Designing a minibinder against an LpdD-like protein

Our target was an LpdD-like chaperone-like domain-containing protein from Candidatus Verstraetearchaeota, possibly just one domain of it.

Target sequence: MANLIESGEGRHRVYLEAVSAGNDIVIYIGGGEKPHVGAISICTGRGRPFTISLPNHKDYLVSHRASQTIFNETGRSTVVIAGIHVDDASEDDIRKLLKNSEECVRSFLSSLKNPP

Starting binder, 80 residues: MMSLEEIANIFKKVAVENGLVEITEEGGKYTMTFTFVDDNDDEEDKEEYKELAILIAKAIAKAEGIDFDSVKVKIKIKKA

Co-folded model of the target and the binder:
């Protein structure tokens, strides 16, 4: 429970799982109808992520921004794996999924800044 | 802070298991294709992406027992 953060409902639900790997942060952001792995982003040192993506997937929109945001706010090397899948996603579906993923990232960062 | 080699090793572990690197083989020659994402319209860091792709490809080849001389590395850059 402490490592699971979520936003949205149904086909627009997004969740975030975090694992600390020493000083590094490892994040999986999944959601939609069938979670998978569509992109991985690593942000360290230079502040711009390295991102590798499946050619026909848009999960990089999530992982790229999330890795950059988390690194910039924590100074900790961050790996984000994204796997959000919605069949025949419309522009509106993508917009909702992106919004929900950003809410998950904000919640994660808040939890780091305000530990119990 | 991670080195480029440490970054490549993480990508290799995740990318191979999840099919993020397209690997095709024909006649003992391998082609490894990497799709990178770049969010900077005015600048191409193609050399840095190529260096990273080569490091990942070498790590894959070592893990799979493939002679790196038989590997062709291709990169594609997608705009965010």
């Amino acid at each position: 429970m402490a490592n699971l953060i979520e936003s949205g409902e149904g086909r627009h639900r997004v969740y975030l799982e975090a694992v600390s790997a020493g000083n590094d942060i490892v994040i999986y952001i999944g959601g939609g109808e069938k979670p998978h792995v569509g992109a991985i982003s690593i942000c360290t040192g230079r502040g711009r992520p390295f991102t590798i993506s499946l050619p026909n997937h848009k999960d990089y929109l999530v992982s790229h921004r999330a890795s950059q945001t988390i690194f910039n706010e924590t100074g900790r090397s961050t790996v984000v794996i994204a796997g959000i899948h919605v069949d025949d996603a419309s522009e509106d579906d993508i917009r909702k999924l992106l919004k929900n993923s950003e809410e998950c990232v904000r919640s994660f960062l808040s939890s780091l800044k305000n530990p119990p | 802070m991670m080195s480029l080699e440490e970054i490549a090793n993480i990508f290799k572990k995740v990318a191979v298991e999840n099919g993020l690197v397209e690997i095709t083989e024909e006649g003992g020659k391998y082609t490894m294709t990497f799709t990178f994402v770049d969010d900077n319209d005015d600048e191409e860091d193609k050399e840095e992406y190529k260096e990273l792709a080569i490091l990942i490809a070498k790590a894959i080849a070592k893990a799979e027992g493939i002679d790196f001389d038989s590997v062709k590395v291709k990169i594609k850059i997608k705009k965010a």

The target's site combined hydrophobic strand residues, including I40, I42, F50 and I52, a loop bearing R46 and R48, and a helix presenting Y60 and H64. All the structures and binding outcomes here were computed rather than measured. Each step made swaps in the binder and was compared with the best design so far.

Step 1. T35->H and E48->L appeared to improve predicted binding. In the binder's second strand, histidine kept the backbone hydrogen bond to target S53 and added contact with P55. In its second helix, leucine traded a salt bridge to target R46 for packing against it, still touching F50, while binder D45 took up the bridge. Either swap may have helped, and we kept both.

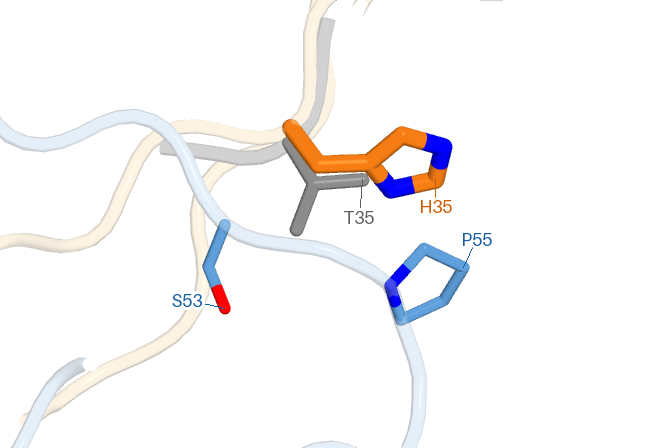
T35->H beside target S53 and P55, with the old side chain gray, the new one orange and target residues blue. Each close-up shows one of several predicted models, with close polar atoms joined by dashes; only those that persist from model to model count as bonds in the text.

Step 2. V37->H with L48->P probably made a worse binder, by prediction. Histidine kept valine's contacts with target T51 and Y60 and added a hydrogen bond to S53. Proline still touched target F50 but lost R46. Since proline disrupts helices, it was the likelier culprit, though not tested alone. We dropped the pair.

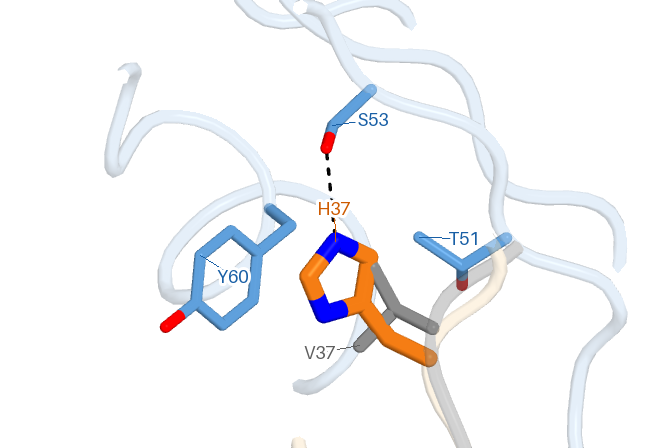
V37->H with target T51, S53 and Y60.

Step 3. Y49->F and L52->I yielded predicted binding on a par with the best design so far. Both second-helix positions still lay against target F50, suggesting that similar hydrophobic groups could do the same job. Neither was kept.

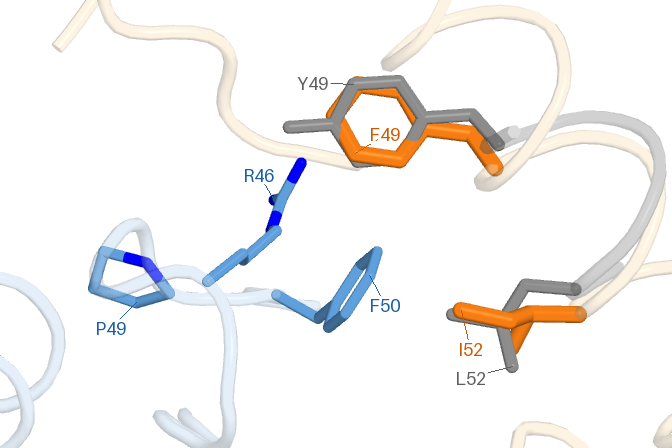
Y49->F and L52->I near target R46, P49 and F50.

Step 4. M2->E and L20->E appeared to impair predicted binding severely, leaving no reliable bound arrangement. The methionine had rested on target D24, T44 and S77, and the loop leucine on G38, A39 and L54. Negative charge plausibly suited neither an acidic neighbor nor a nonpolar patch, and both swaps were discarded.

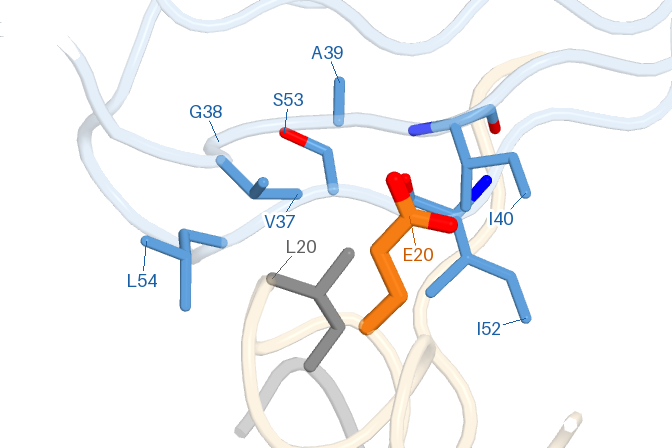
L20->E, overlaid on the earlier pose, near target G38, A39 and L54.

Step 5. For F11->M with D45->E, the prediction was a probably better binder. In the first helix, flexible methionine covered the same target residues as the ring had: I40, I42, F50 and I52. Glutamate kept the salt bridges to target R46 and R48, and its longer chain also lay against R48. Either might have improved the fit, so both went forward.

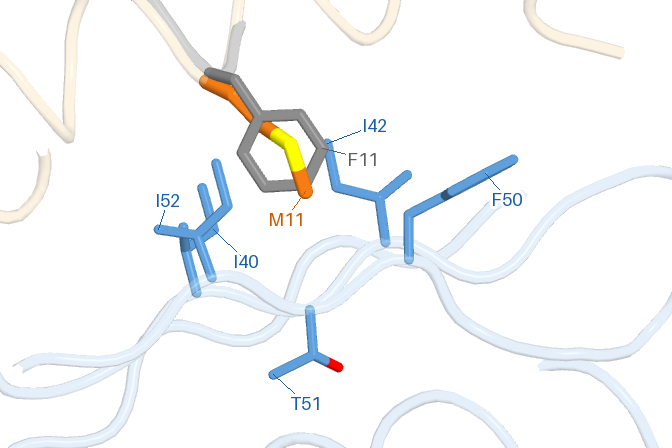
F11->M among target I40, I42, F50 and I52.

Step 6. E45->R and K78->D gave about the same computed binding and were not kept. Arginine gave up the salt bridges and brought like charge near target R48, but touched F50 and hydrogen-bonded to the P49 backbone. Binder D42 now paired with target R48, perhaps compensating. In the third strand, aspartate lost lysine's contact with target Y60.

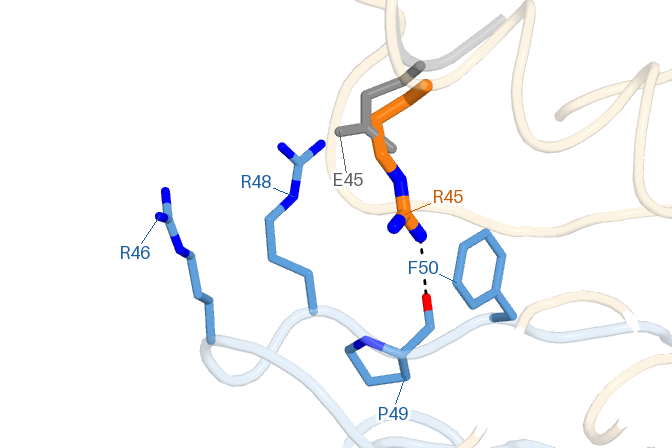
E45->R with target R46, R48, P49 and F50.

Step 7. M2->Q and K78->Q appeared to weaken predicted binding, and we left them behind. Q78 still touched target Y60 and gained a hydrogen bond to it. Q2, however, lost the hold on target D24, T44 and S77, although binder M1 shifted onto I42 and S77. Together with step 4, this pointed tentatively to losing M2.

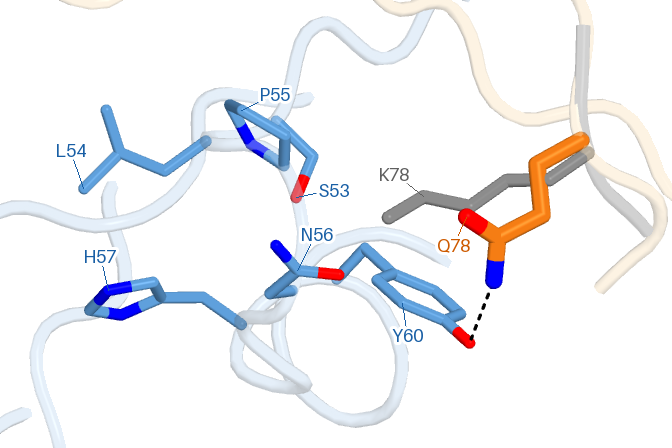
K78->Q near target P55, H57 and Y60.

Step 8. L20->I with L48->F was predicted to be a far worse binder, with no dependable placement on the target, and was dropped. The leucines had met target G38, A39 and L54, and R46 and F50, respectively. Both replacements were hydrophobic, so earlier branching or a bulky ring may have spoiled the fit; we could not tell which.

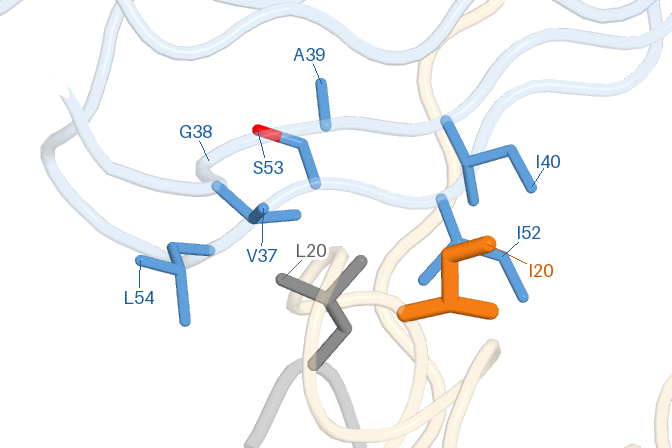
L20->I, overlaid on the earlier pose, near target G38, A39 and L54.

Step 9. M1->S, E45->D and K79->R yielded essentially unchanged predicted binding. Serine gave up packing on target G45 and only grazed that loop. Aspartate kept the bridges to target R46 and R48 without the extra packing, and position 79 skimmed target Y60 either way. None was carried forward.

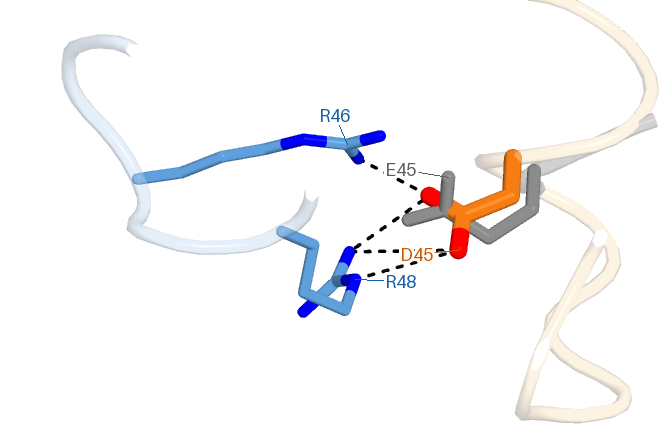
E45->D with target R46 and R48.

Step 10. L4->Y and E45->R appeared to damage predicted binding badly, and no credible complex emerged. L4, in the first helix, had sat against target F50, while E45 had paired with target R46 and R48. Because R45 had been tolerated in step 6, crowding by tyrosine seemed likelier, although the swaps may have acted together. Both were dropped.

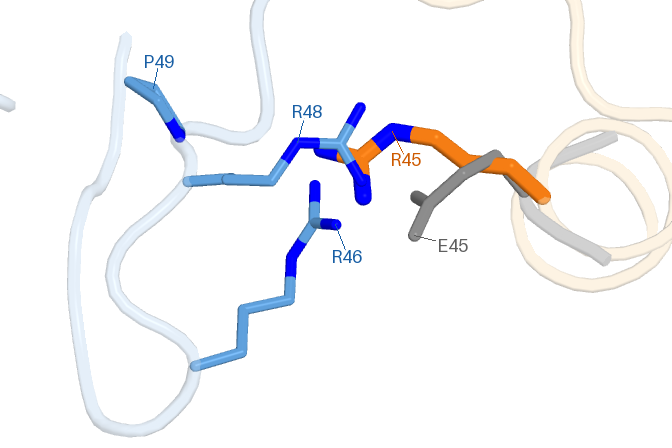
E45->R, overlaid on the earlier pose, near target R46, R48 and P49.

Step 11. E45->D with K78->P came out as a far worse binder in the prediction and was discarded. Aspartate kept its bridges to target R46 and R48, as in step 9. Proline lost target Y60, but so had D78 without an overall penalty. The contacts therefore explained little; proline may instead have distorted the binder's third strand.

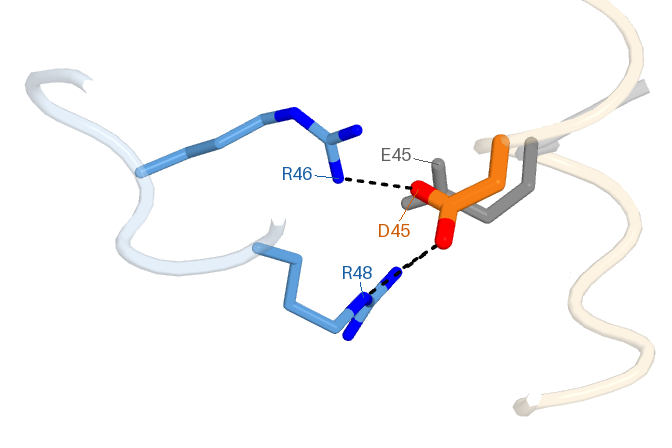
E45->D beside target R46 and R48.

Step 12. M1->S, I54->T and A80->L yielded a binder predicted to be tighter, and all were kept. At the C-terminus, alanine had touched target H64, whereas leucine also reached Y60. Serine again only brushed the target, and second-helix position 54 had no stable contact before or after. Leucine's added nonpolar surface was the most apparent explanation, though it was never isolated.

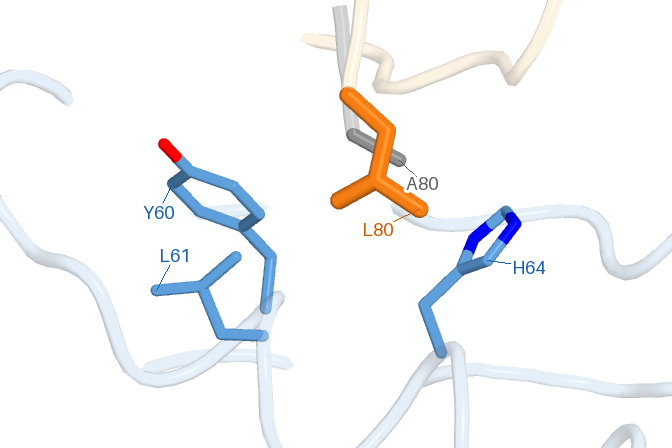
A80->L with target Y60, L61 and H64.

Step 13. N40->S and K79->L appeared to have no real effect on predicted binding. The loop serine hydrogen-bonded to target R48, which asparagine had only grazed, and position 79 stayed clear of the target. A new hydrogen bond brought no evident gain, and we kept neither swap.

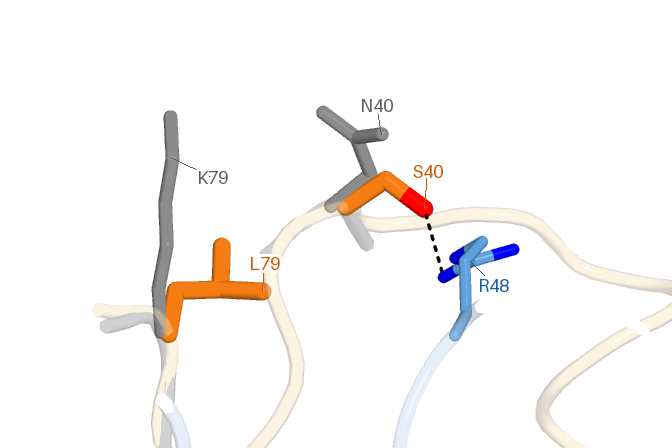
N40->S and K79->L, shown with target R48.

Step 14. K12->F, A63->R and K78->L were probably a neutral change, by prediction, and were set aside. Helix positions 12 and 63 made no lasting target contact in either form. Leucine lay on target Y60, much as lysine had.

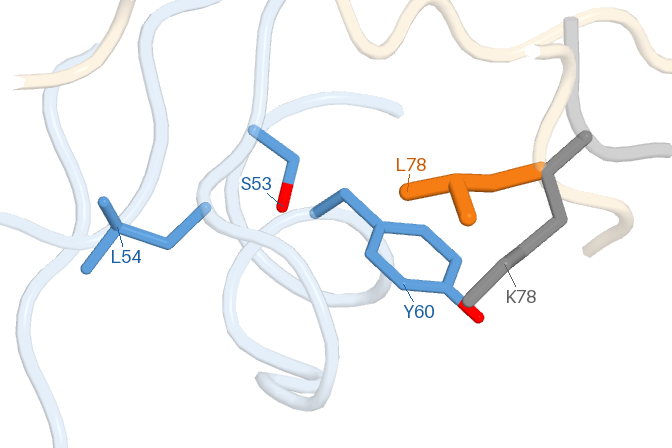
K78->L near target S53, L54 and Y60.

Step 15. L4->M and V16->D gave computed binding equivalent to the best design so far and were not adopted. Methionine kept the contact with target F50, presumably being pliable enough to fit where tyrosine may not have. Position 16, also in the first helix, remained off the interface.

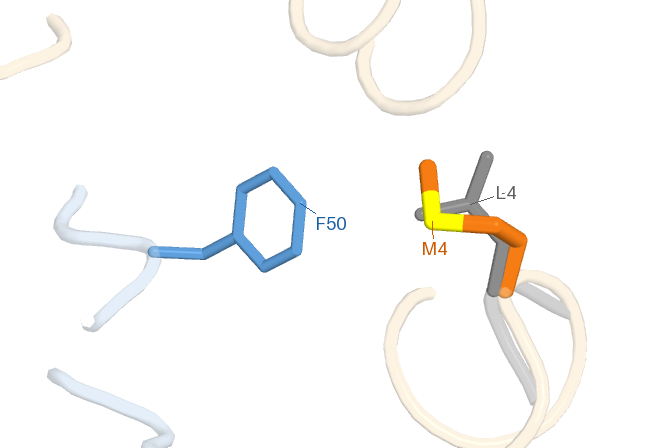
L4->M against target F50.

Step 16. L4->M with K78->L appeared to leave predicted binding about the same, so neither was kept. They preserved the contacts with target F50 and Y60, respectively, and binder L80 additionally reached target L61. Both positions again seemed tolerant of these side chains.

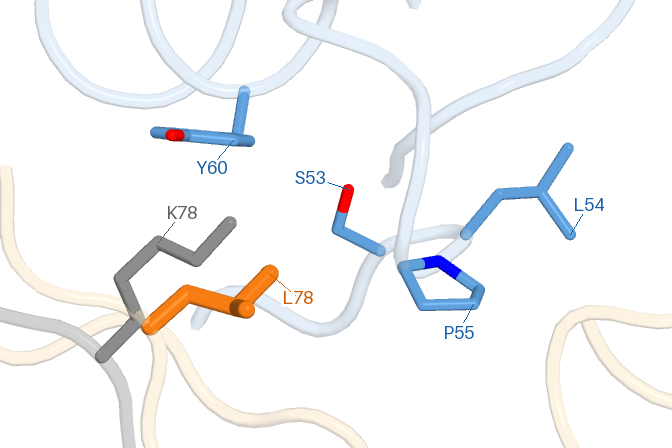
K78->L with target S53, L54, P55 and Y60.

The overall best was the design from step 12, carrying M1->S, F11->M, T35->H, D45->E, E48->L, I54->T and A80->L. It was predicted to bind far better than the start, with a confidently modelled interface.

Final sequence: SMSLEEIANIMKKVAVENGLVEITEEGGKYTMTFHFVDDNDDEEEKELYKELATLIAKAIAKAEGIDFDSVKVKIKIKKL

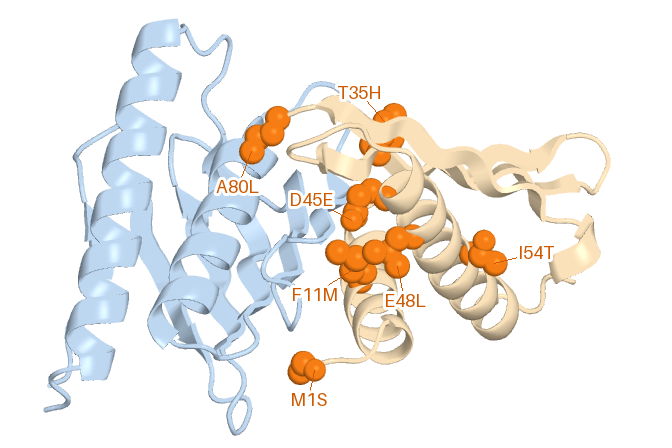
The final complex, with the target pale blue, the binder pale orange and side chains changed from the start as orange spheres.

So what did this target want? The predictions favored hydrophobic cover over its I40, I42, F50 and I52, supplied by binder L4, I7, I10, M11, V14, F36, L48, Y49 and L52. They favored retaining binder M2 and L20 in the flanking loops, and backbone pairing from binder H35 and V37 to target S53 and T51. Acidic side chains at binder 38 and 45 complemented the target's arginine loop, though an acid at 45 was not indispensable. Leucine at binder 80 suited target Y60 and H64, while position 78 accepted varied side chains.

The predictions argued against proline at binder 48 or 78, aromatic rings at 4 or 48, polar replacements for M2, and charge or altered branching at 20. Every step combined swaps, so each of these preferences remained an inference.